# A minibinder against a Wolfebacteria DUF5680 protein

The surface covered by this minibinder was made up of a helix, nearby loops and part of a strand, with a second target helix to one side. It belonged to a DUF5680 domain-containing protein from Candidatus Wolfebacteria, and the sequence used may be one domain of that protein. All structures and binding effects here were predicted by a model, and none is an experimental finding.

Target sequence: MIVRDAVLKEAKHVFFAAMLAGYVGDGDGVTKTKESITGCTTIQFVRGSYKVVDYYYTTPHSDRSAGMTMIFFGGMPVWWMSYGGSYPKEVIPLLKDALGAAYVCHFFNGGRGPKAHTRIGMRYENVVEPGGNFVQFKGREEIRFDHDQAGEVLGFHEYFGGSLI

Starting binder: GLRRITVSFDSDDAKGPRTVEVTFDVADSITEVDDIKVALYRHLRASGDADKIAAIKAKAEQRDDNEGFYIRE

Predicted starting complex, target first:
């Protein structure tokens, strides 16, 4: 138990570093590849004995994507999350801004952005099901126009995951 | 509504150890420590305070839980 808790605590720190480097920041310390035939993008980040690997798939036929993030300790998988949904290009800048706020602060809210974030007339919201944490979680994030809280969902992801140890 | 809070914390970044204190308005609905840290980050981004943003980053990477952020009204 003590060793497991220490491994997961450090995995959580490495998760935020990886997400900042791979999705929000300038890409320092990540390896990013894309296979044109499969549509798979892979982002890898290594820190010490930890490796974070994110795989996601897209096609040219929609704004939909699906993927998974894995964290390995010494080659052993210790944590995972899977996600999927639809994000048109127009909302990606808001999405990255929202994700960055949570990742910089090391706020784990389902591995995604904060509960709410607004910029340039759009609103990001992210709801983790009650009781969710780094060990086990499930949730959904959505983007809408800021003035239309009950209006059209412009983009969304659903996700779930947790510890493998 | 809004309320005015002061957040303080110790940080040890490239400028060395120091105490950072910021007073700002936050929505009344934001009450949890992690949500307040995010609100603080957004405030510093809006004001362009790169120095204090670096301090938040350094504090978050200290392998502590949420201890060390002090919030008062």
């Amino acid at each position: 138990m003590i060793v497991r808790d220490a491994v997961l605590k450090e995995a959580k720190h490495v998760f935020f570093a990886a997400m900042l480097a791979g999705y929000v920041g300038d890409g320092d310390g990540v390896t990013k590849t894309k296979e044109s035939i499969t549509g798979c993008t892979t982002i890898q980040f290594v820190r010490g004995s930890y490796k974070v690997v994110d795989y996601y798939y897209t096609t040219p036929h929609s704004d939909r994507s699906a993927g998974m993030t894995m964290i390995f300790f010494g080659g052993m998988p210790v944590w995972w999350m899977s996600y999927g949904g639809s994000y048109p290009k127009e909302v990606i800048p808001l999405l990255k801004d929202a994700l960055g706020a949570a990742y910089v602060c090391h706020f784990f809210n389902g591995g995604r952005g904060p509960k709410a974030h607004t910029r340039i007339g759009m609103r990001y919201e992210n709801v983790v099901e009650p009781g969710g944490n780094f060990v086990q979680f499930k949730g959904r994030e959505e983007i809408r126009f800021d003035h239309d809280q009950a209006g059209e969902v412009l983009g969304f992801h659903e996700y779930f995951g947790g510890s493998l140890i | 509504g809004l309320r005015r809070i002061t957040v303080s914390f110790d940080s040890d970044d490239a400028k060395g150890p120091r105490t950072v204190e910021v007073t700002f308005d936050v929505a009344d609905s934001i009450t949890e420590v992690d949500d307040i840290k995010v609100a603080l980050y957004r405030h510093l981004r809006a004001s362009g305070d790169a120095d204090k943003i670096a301090a938040i980053k350094a504090k978050a990477e200290q392998r502590d839980d949420n201890e060390g952020f002090y919030i008062r009204e």

At the start, the binder's first helix lay against the target's Asp97, Ala101, Val104 and Cys105, and also reached Phe107, Pro114, Lys115 and His117. Its second helix met Val104 through His106, and the loop beyond reached Glu10 and His13. Every change was made in the binder, and each design was compared with the baseline, meaning the best design up to that point.

## The first helix and the flanking loops

In the model, p.Asp34Asn seemed to enhance affinity. This first-helix residue packed against the target's Phe107 as either aspartate or asparagine, while the binder's Ala60 lost its contact with Cys105. No new contact explained the gain, though a neutral amide may sit more comfortably than a charged carboxylate beside an aromatic ring. Asn34 was carried forward.

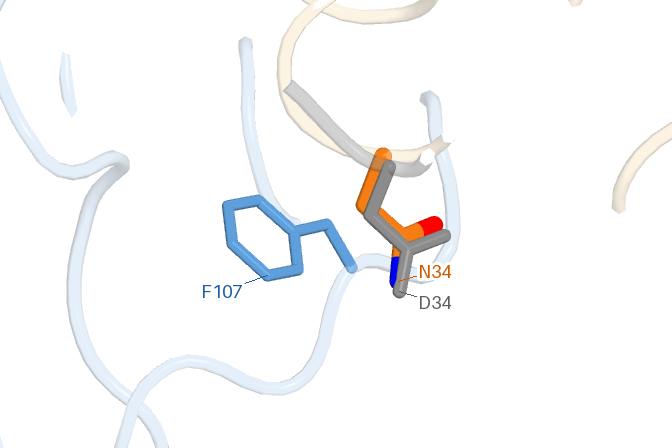
The p.Asp34Asn change beside the target's Phe107, with the old side chain in gray, the new one in orange and target residues in blue. In every panel, a dashed line is a polar contact in that particular model; the text follows the consensus of the predictions, so the two can differ.

Together, p.Asp35Ala and p.Asp65Asn greatly weakened predicted binding. Asp35, in the first helix, had rested against the target's Lys115 and formed a salt bridge with it, whereas Asp65, in the loop after the second helix, had made no consistent contact. The model could not place the variant with confidence. Losing the salt bridge was a plausible cause, but the two changes could not be separated here, and neither was kept.

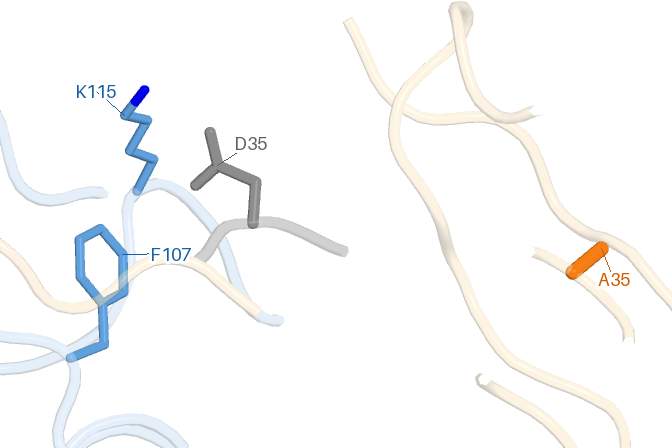
The p.Asp35Ala change, overlaid on the baseline pose, with the target's Phe107 and Lys115.

Per the model, binding after p.Arg45Val fell far below the baseline. Arg45 had reached from the first helix to form a salt bridge with the target's Asp97, and valine made no lasting contact. A short, uncharged side chain could neither span that gap nor pair with the carboxylate, which probably accounted for the loss.

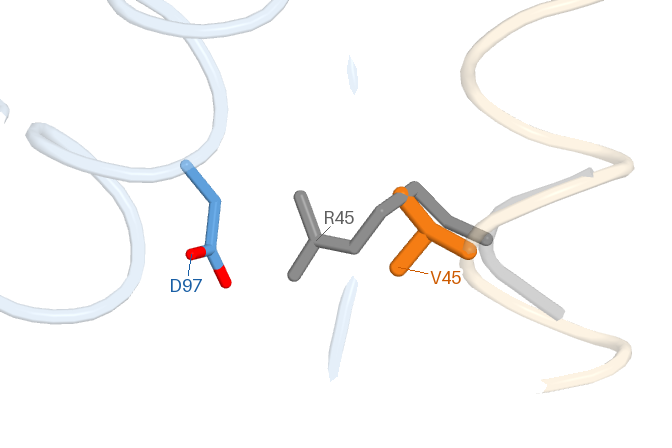
The p.Arg45Val change with the target's Asp97.

With p.Tyr41Leu, binding was expected to be much poorer. Tyr41 had lain across the target's Ala101, Val104 and Cys105, a largely nonpolar face of the helix, and the leucine design had no reliable pose. Being hydrophobic was apparently not enough at this first-helix position, where the broad ring may have covered a surface that leucine could not.

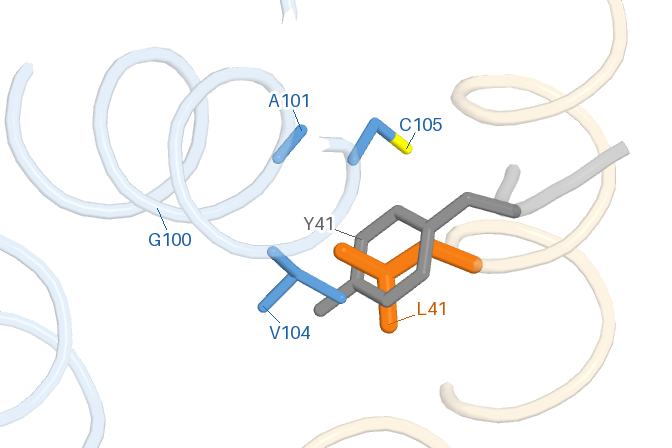
The p.Tyr41Leu change with the target's Gly100, Ala101, Val104 and Cys105.

The change p.Arg42Asp seemed to leave predicted affinity intact. In the baseline, Arg42 packed against His117 on the target's strand, while aspartate only grazed His117 and Ala101. Tolerance of both a shorter side chain and a reversed charge suggested that arginine contributed little here. The baseline stayed as it was.

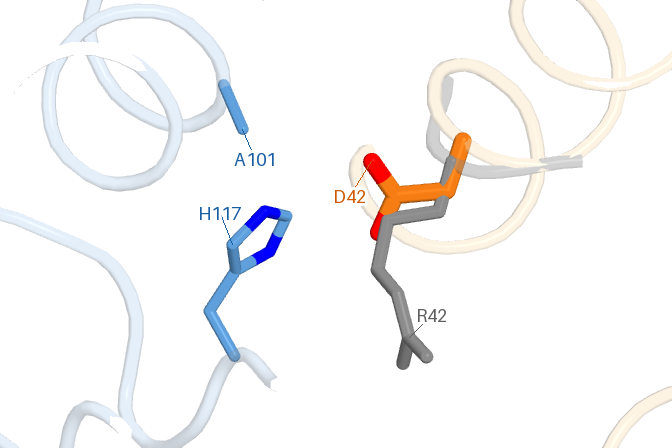
The p.Arg42Asp change with the target's Ala101 and His117.

At the same position, p.Arg42Pro weakened computed binding. Proline kept the His117 contact and also packed against Ala101, but the binder shifted. Its Tyr41 picked up the target's Gly100, and its Ile56 and Ala60 met Val104, while Asp35 lost both its packing and its salt bridge with Lys115, and Val38 left Cys105. Since aspartate had been tolerated, the likely problem was proline's strain on the helical backbone. Arg42 remained.

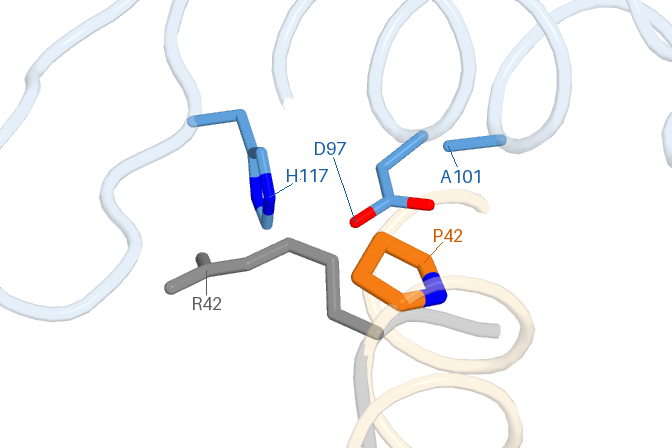
The p.Arg42Pro change, with the old binder laid onto the new pose, near the target's Asp97, Ala101 and His117.

After p.Glu32Trp, modelled binding dropped sharply relative to the baseline. Glu32, in the loop leading into the first helix, had only brushed the target's Lys115, yet the tryptophan design could not be docked convincingly. That faint contact did not explain so large an effect. The bulky ring may have fitted poorly, or the negative charge near the lysine may have mattered.

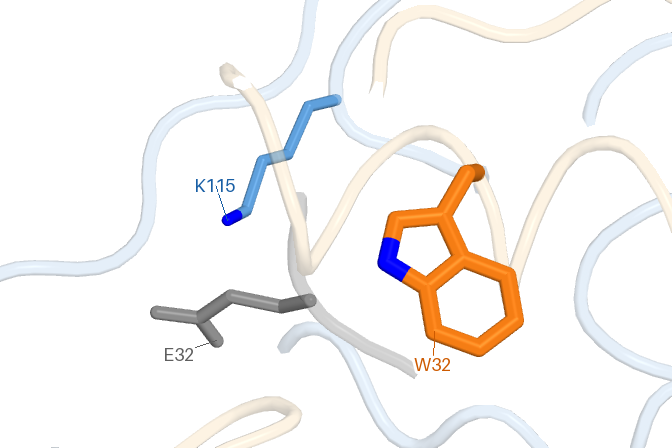
The p.Glu32Trp change, overlaid on the baseline pose, with the target's Lys115.

With p.Tyr41Ile and p.Asp65Trp combined, predicted binding was far poorer. The design gave up the tyrosine that covered the target's Ala101, Val104 and Cys105, and put a large ring at a loop position with no regular target contact. No dependable pose emerged. The result agreed with the earlier leucine substitution at position 41, but could not be assigned to either change alone.

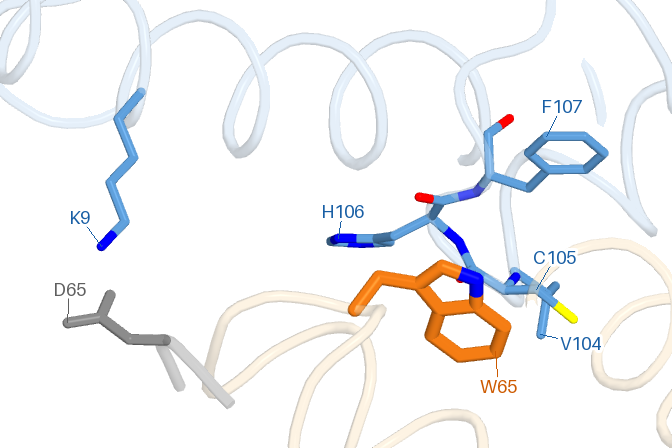
The p.Asp65Trp change, overlaid on the baseline pose, with the target's Lys9 and Val104 through Phe107.

In the prediction, p.Asn34Val seemed to diminish affinity severely. Asn34 had packed against the target's Phe107, and with valine the binder's placement became uncertain. A nonpolar residue might look a natural partner for phenylalanine, but both aspartate and asparagine had done much better. Their polar groups may have suited this part of the helix, or valine's branching close to the backbone may have been awkward. Asn34 stayed.

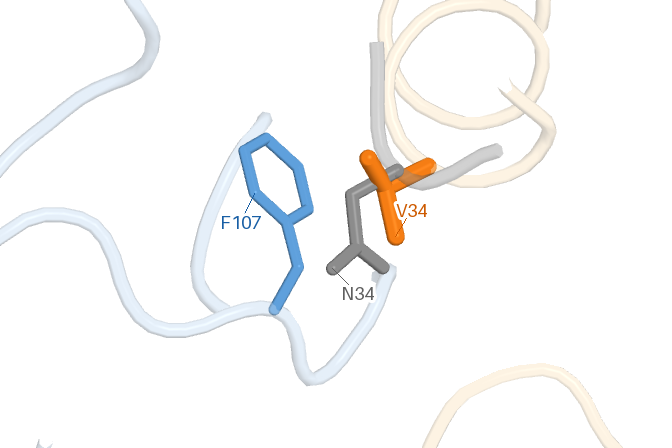
The p.Asn34Val change with the target's Phe107.

## Around Cys105 and the His13 and His117 edges

The change p.Ala60Val improved predicted binding. Ala60, in the second helix, had packed against the target's His106 and made a backbone hydrogen bond to it. Valine retained the packing and also reached Cys105, although the hydrogen bond was no longer seen. Its extra methyl groups probably filled space beside the cysteine. Val60 joined Asn34 in the baseline.

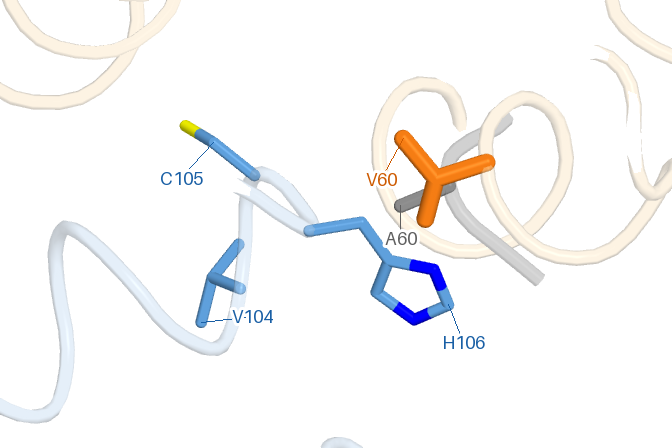
The p.Ala60Val change with the target's Val104, Cys105 and His106.

Per the model, p.Asp65Asn on its own moved binding steeply downward. The loop aspartate had made only glancing contact with the target's His13, but the asparagine design lacked a trustworthy pose. The two side chains are similar in size, so charge was the likelier factor, perhaps through attraction to the target's nearby Lys12. This also meant that the earlier loss with p.Asp35Ala and p.Asp65Asn could not be taken as proof that Asp35 was essential.

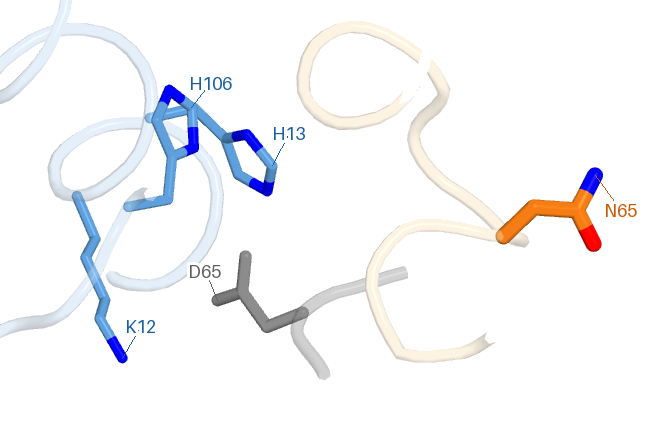
The p.Asp65Asn change, overlaid on the baseline pose, with the target's Lys12, His13 and His106.

With p.Arg42Leu, binding was expected to be comparable. In this baseline, Arg42 packed against the target's His117 and hydrogen-bonded both to it and to the backbone of Ala116. Leucine kept only the packing. Those hydrogen bonds apparently added little, perhaps because water could satisfy the same groups. The change was not adopted at this point.

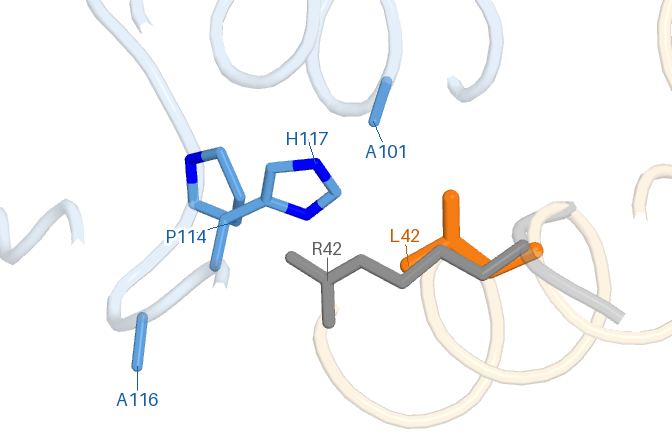
The p.Arg42Leu change with the target's Ala101, Pro114, Ala116 and His117.

Computationally, p.Lys37Pro seemed to cut affinity drastically. Lys37, in the first helix, had packed against the target's Cys105 and donated a hydrogen bond to its backbone. The proline design found no well-supported pose. Proline removed the long side chain and could also have distorted the helix, and this design did not distinguish the two effects.

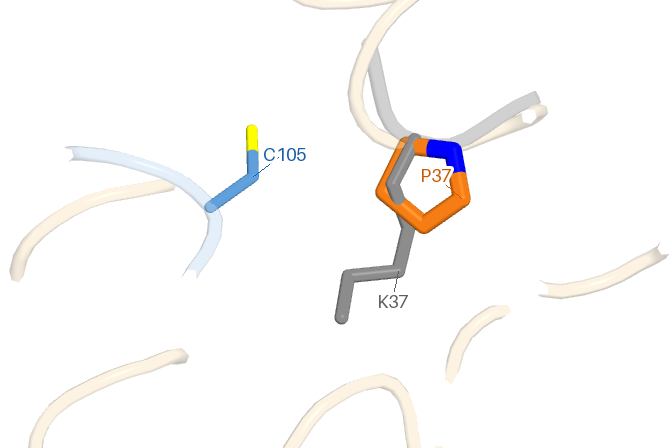
The p.Lys37Pro change with the target's Cys105.

The pair p.Lys57Gly and p.Arg63Ala strongly weakened modelled binding. Lys57, in the second helix, had packed against the target's Val104. Arg63, in the following loop, had formed a salt bridge with Glu10 and leaned on His13, though it also lay near the like-charged Arg47. Glycine and alanine scarcely reached Val104 and His13, respectively, and new packing and a salt bridge between the binder's Asp64 and the target's Lys9 did not compensate. Lost contacts or a helix loosened by glycine could have been responsible, and neither change could be singled out.

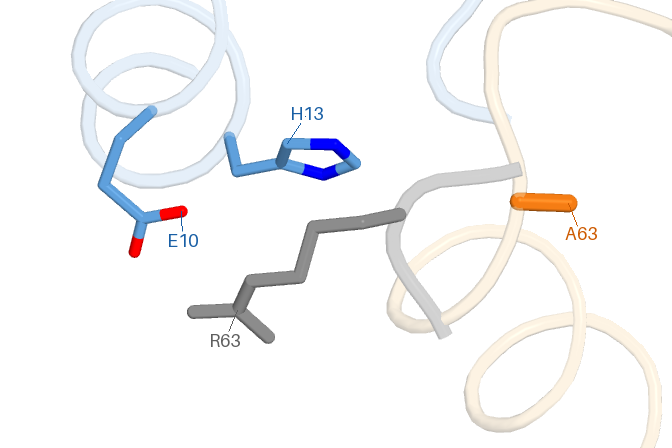
The p.Arg63Ala change with the target's Glu10 and His13.

Binding after p.Lys37Ala was computed to fall well below the baseline. Alanine could not supply lysine's reach or its side-chain hydrogen bond to the backbone of the target's Cys105, and the model settled on no credible pose. Because alanine favors helices, this result and the proline one together pointed to a need for the lysine side chain itself. Lys37 was retained.

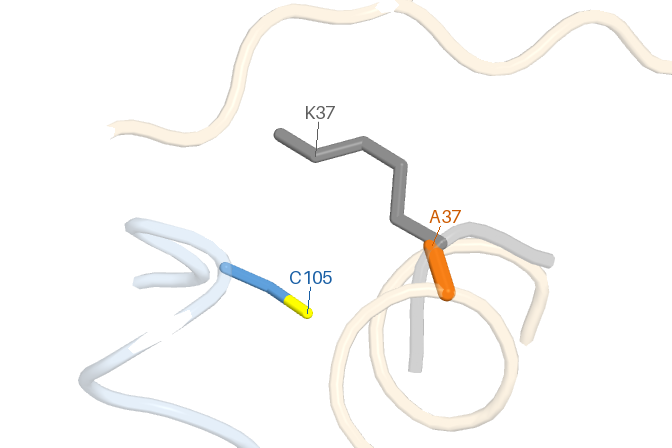
The p.Lys37Ala change, overlaid on the baseline pose, with the target's Cys105.

With p.Arg42Leu and p.Ile56Phe together, binding was predicted to be better. Leu42 again kept the packing on the target's His117 without arginine's hydrogen bonds. In the second helix, Ile56 had hardly touched Val104, whereas Phe56 packed against Cys105. Elsewhere, the binder's Lys37 stopped packing on Cys105 and its Glu61 lost a salt bridge with the target's Arg47. Since p.Arg42Leu alone had been neutral on the same baseline, the gain most likely came from the longer reach of the phenylalanine ring. Both changes were carried forward.

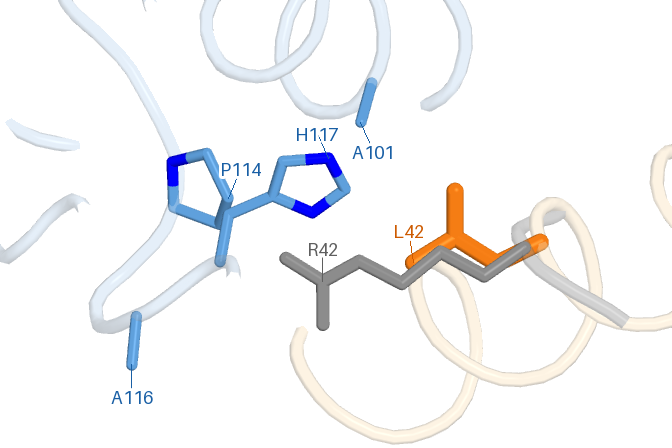
The p.Arg42Leu change with the target's Ala101, Pro114, Ala116 and His117.

## The rim of the interface

In the model, p.Lys59Tyr seemed to raise affinity. Neither residue at this second-helix position made sustained contact with the target, so any benefit was presumably indirect. The binder's Lys37 regained its packing on Cys105, and Asp64 came against the target's Lys9. Arg63 exchanged its Glu10 salt bridge and His13 packing for a backbone hydrogen bond to His13. Tyrosine may have altered how the helix and loop sat, but the contacts did not show how. Tyr59 entered the baseline.

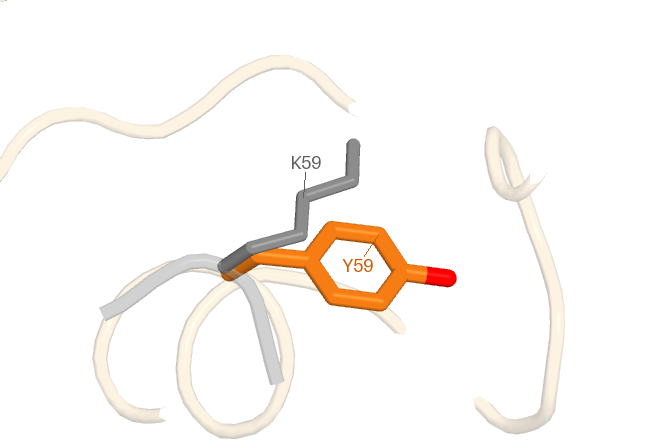
The p.Lys59Tyr change, with no target residue close enough to be drawn.

The change p.Glu32Gln weakened predicted binding. In this baseline, Glu32 formed a salt bridge with the target's Lys115, which glutamine only skimmed. The hydrogen bonds from the binder's Lys37 to Cys105 and from Arg63 to His13 also disappeared. Glutamine is close to glutamate in size, so the result suggested that the charge mattered, consistent with the larger loss seen with tryptophan. Glu32 was kept.

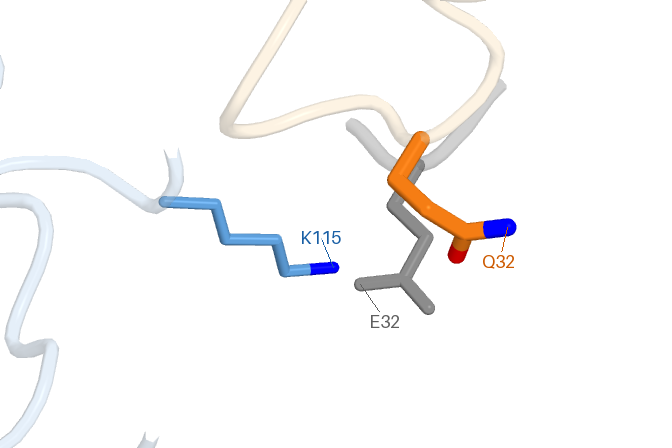
The p.Glu32Gln change with the target's Lys115.

Per the model, binding after p.Arg63Lys moved neither up nor down to any clear degree. Arg63 had made a backbone hydrogen bond to the target's His13, while lysine only just touched that residue. The bond appeared dispensable, at least with a long, positive side chain still in the loop. The baseline kept arginine.

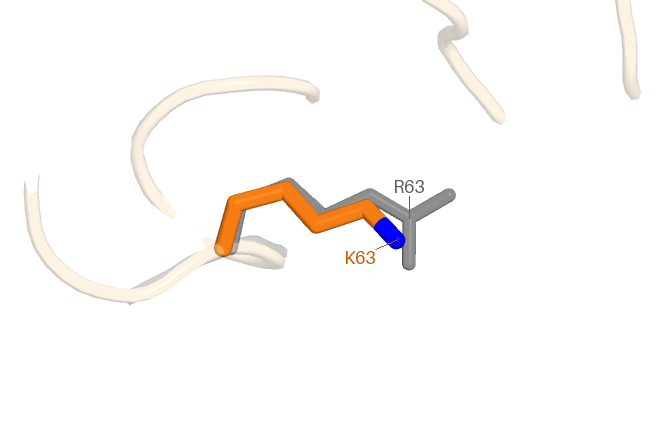
The p.Arg63Lys change, with no target residue close enough to be drawn.

## The whole interface

The best design carried p.Asp34Asn, p.Arg42Leu, p.Ile56Phe, p.Lys59Tyr and p.Ala60Val. It was predicted to bind far better than the starting binder, and its interface was modelled with confidence.

Final binder: GLRRITVSFDSDDAKGPRTVEVTFDVADSITEVNDIKVALYLHLRASGDADKIAAFKAYVEQRDDNEGFYIRE

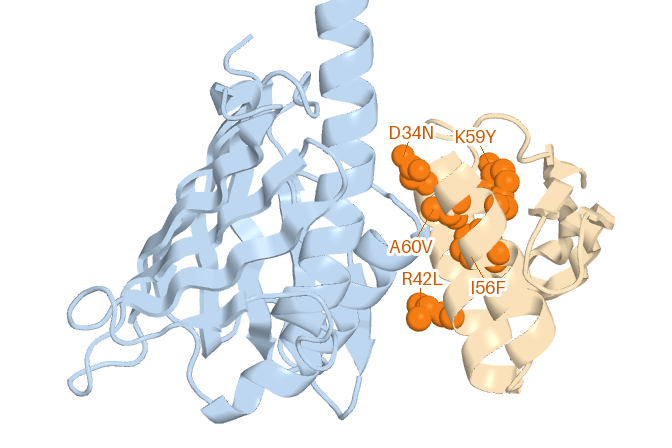
The final complex, with the target in pale blue, the binder in pale orange and the side chains that differ from the start as orange spheres.

The predictions favored close, mostly nonpolar packing around the target's Val104 and Cys105. On the binder, that meant the ring of Tyr41, supported by Val38, with the larger Phe56 and Val60 closing in from the second helix. They also favored a long hydrogen-bond donor, Lys37, reaching the Cys105 backbone, and a small neutral amide, Asn34, beside Phe107. Tyr59 was preferred to lysine for reasons the contacts left unclear.

Around that center, the model favored complementary charges: the binder's Arg45 against the target's Asp97, Glu32 against Lys115, and Asp65, which paired with Lys12 in the final complex. The binder's Asp35 and Asp64 formed further salt bridges with Lys115 and Lys9, and Lys57 packed on Val104, but none of these was tested alone. Position 42 accepted arginine, aspartate or leucine, and position 63 either arginine or lysine.

The changes to avoid, according to the predictions, were proline in the first helix, a smaller aliphatic residue in place of Tyr41, valine at position 34, shortening Lys37 or Arg45, and removing the negative charge at position 32 or 65, even where the contact looked marginal.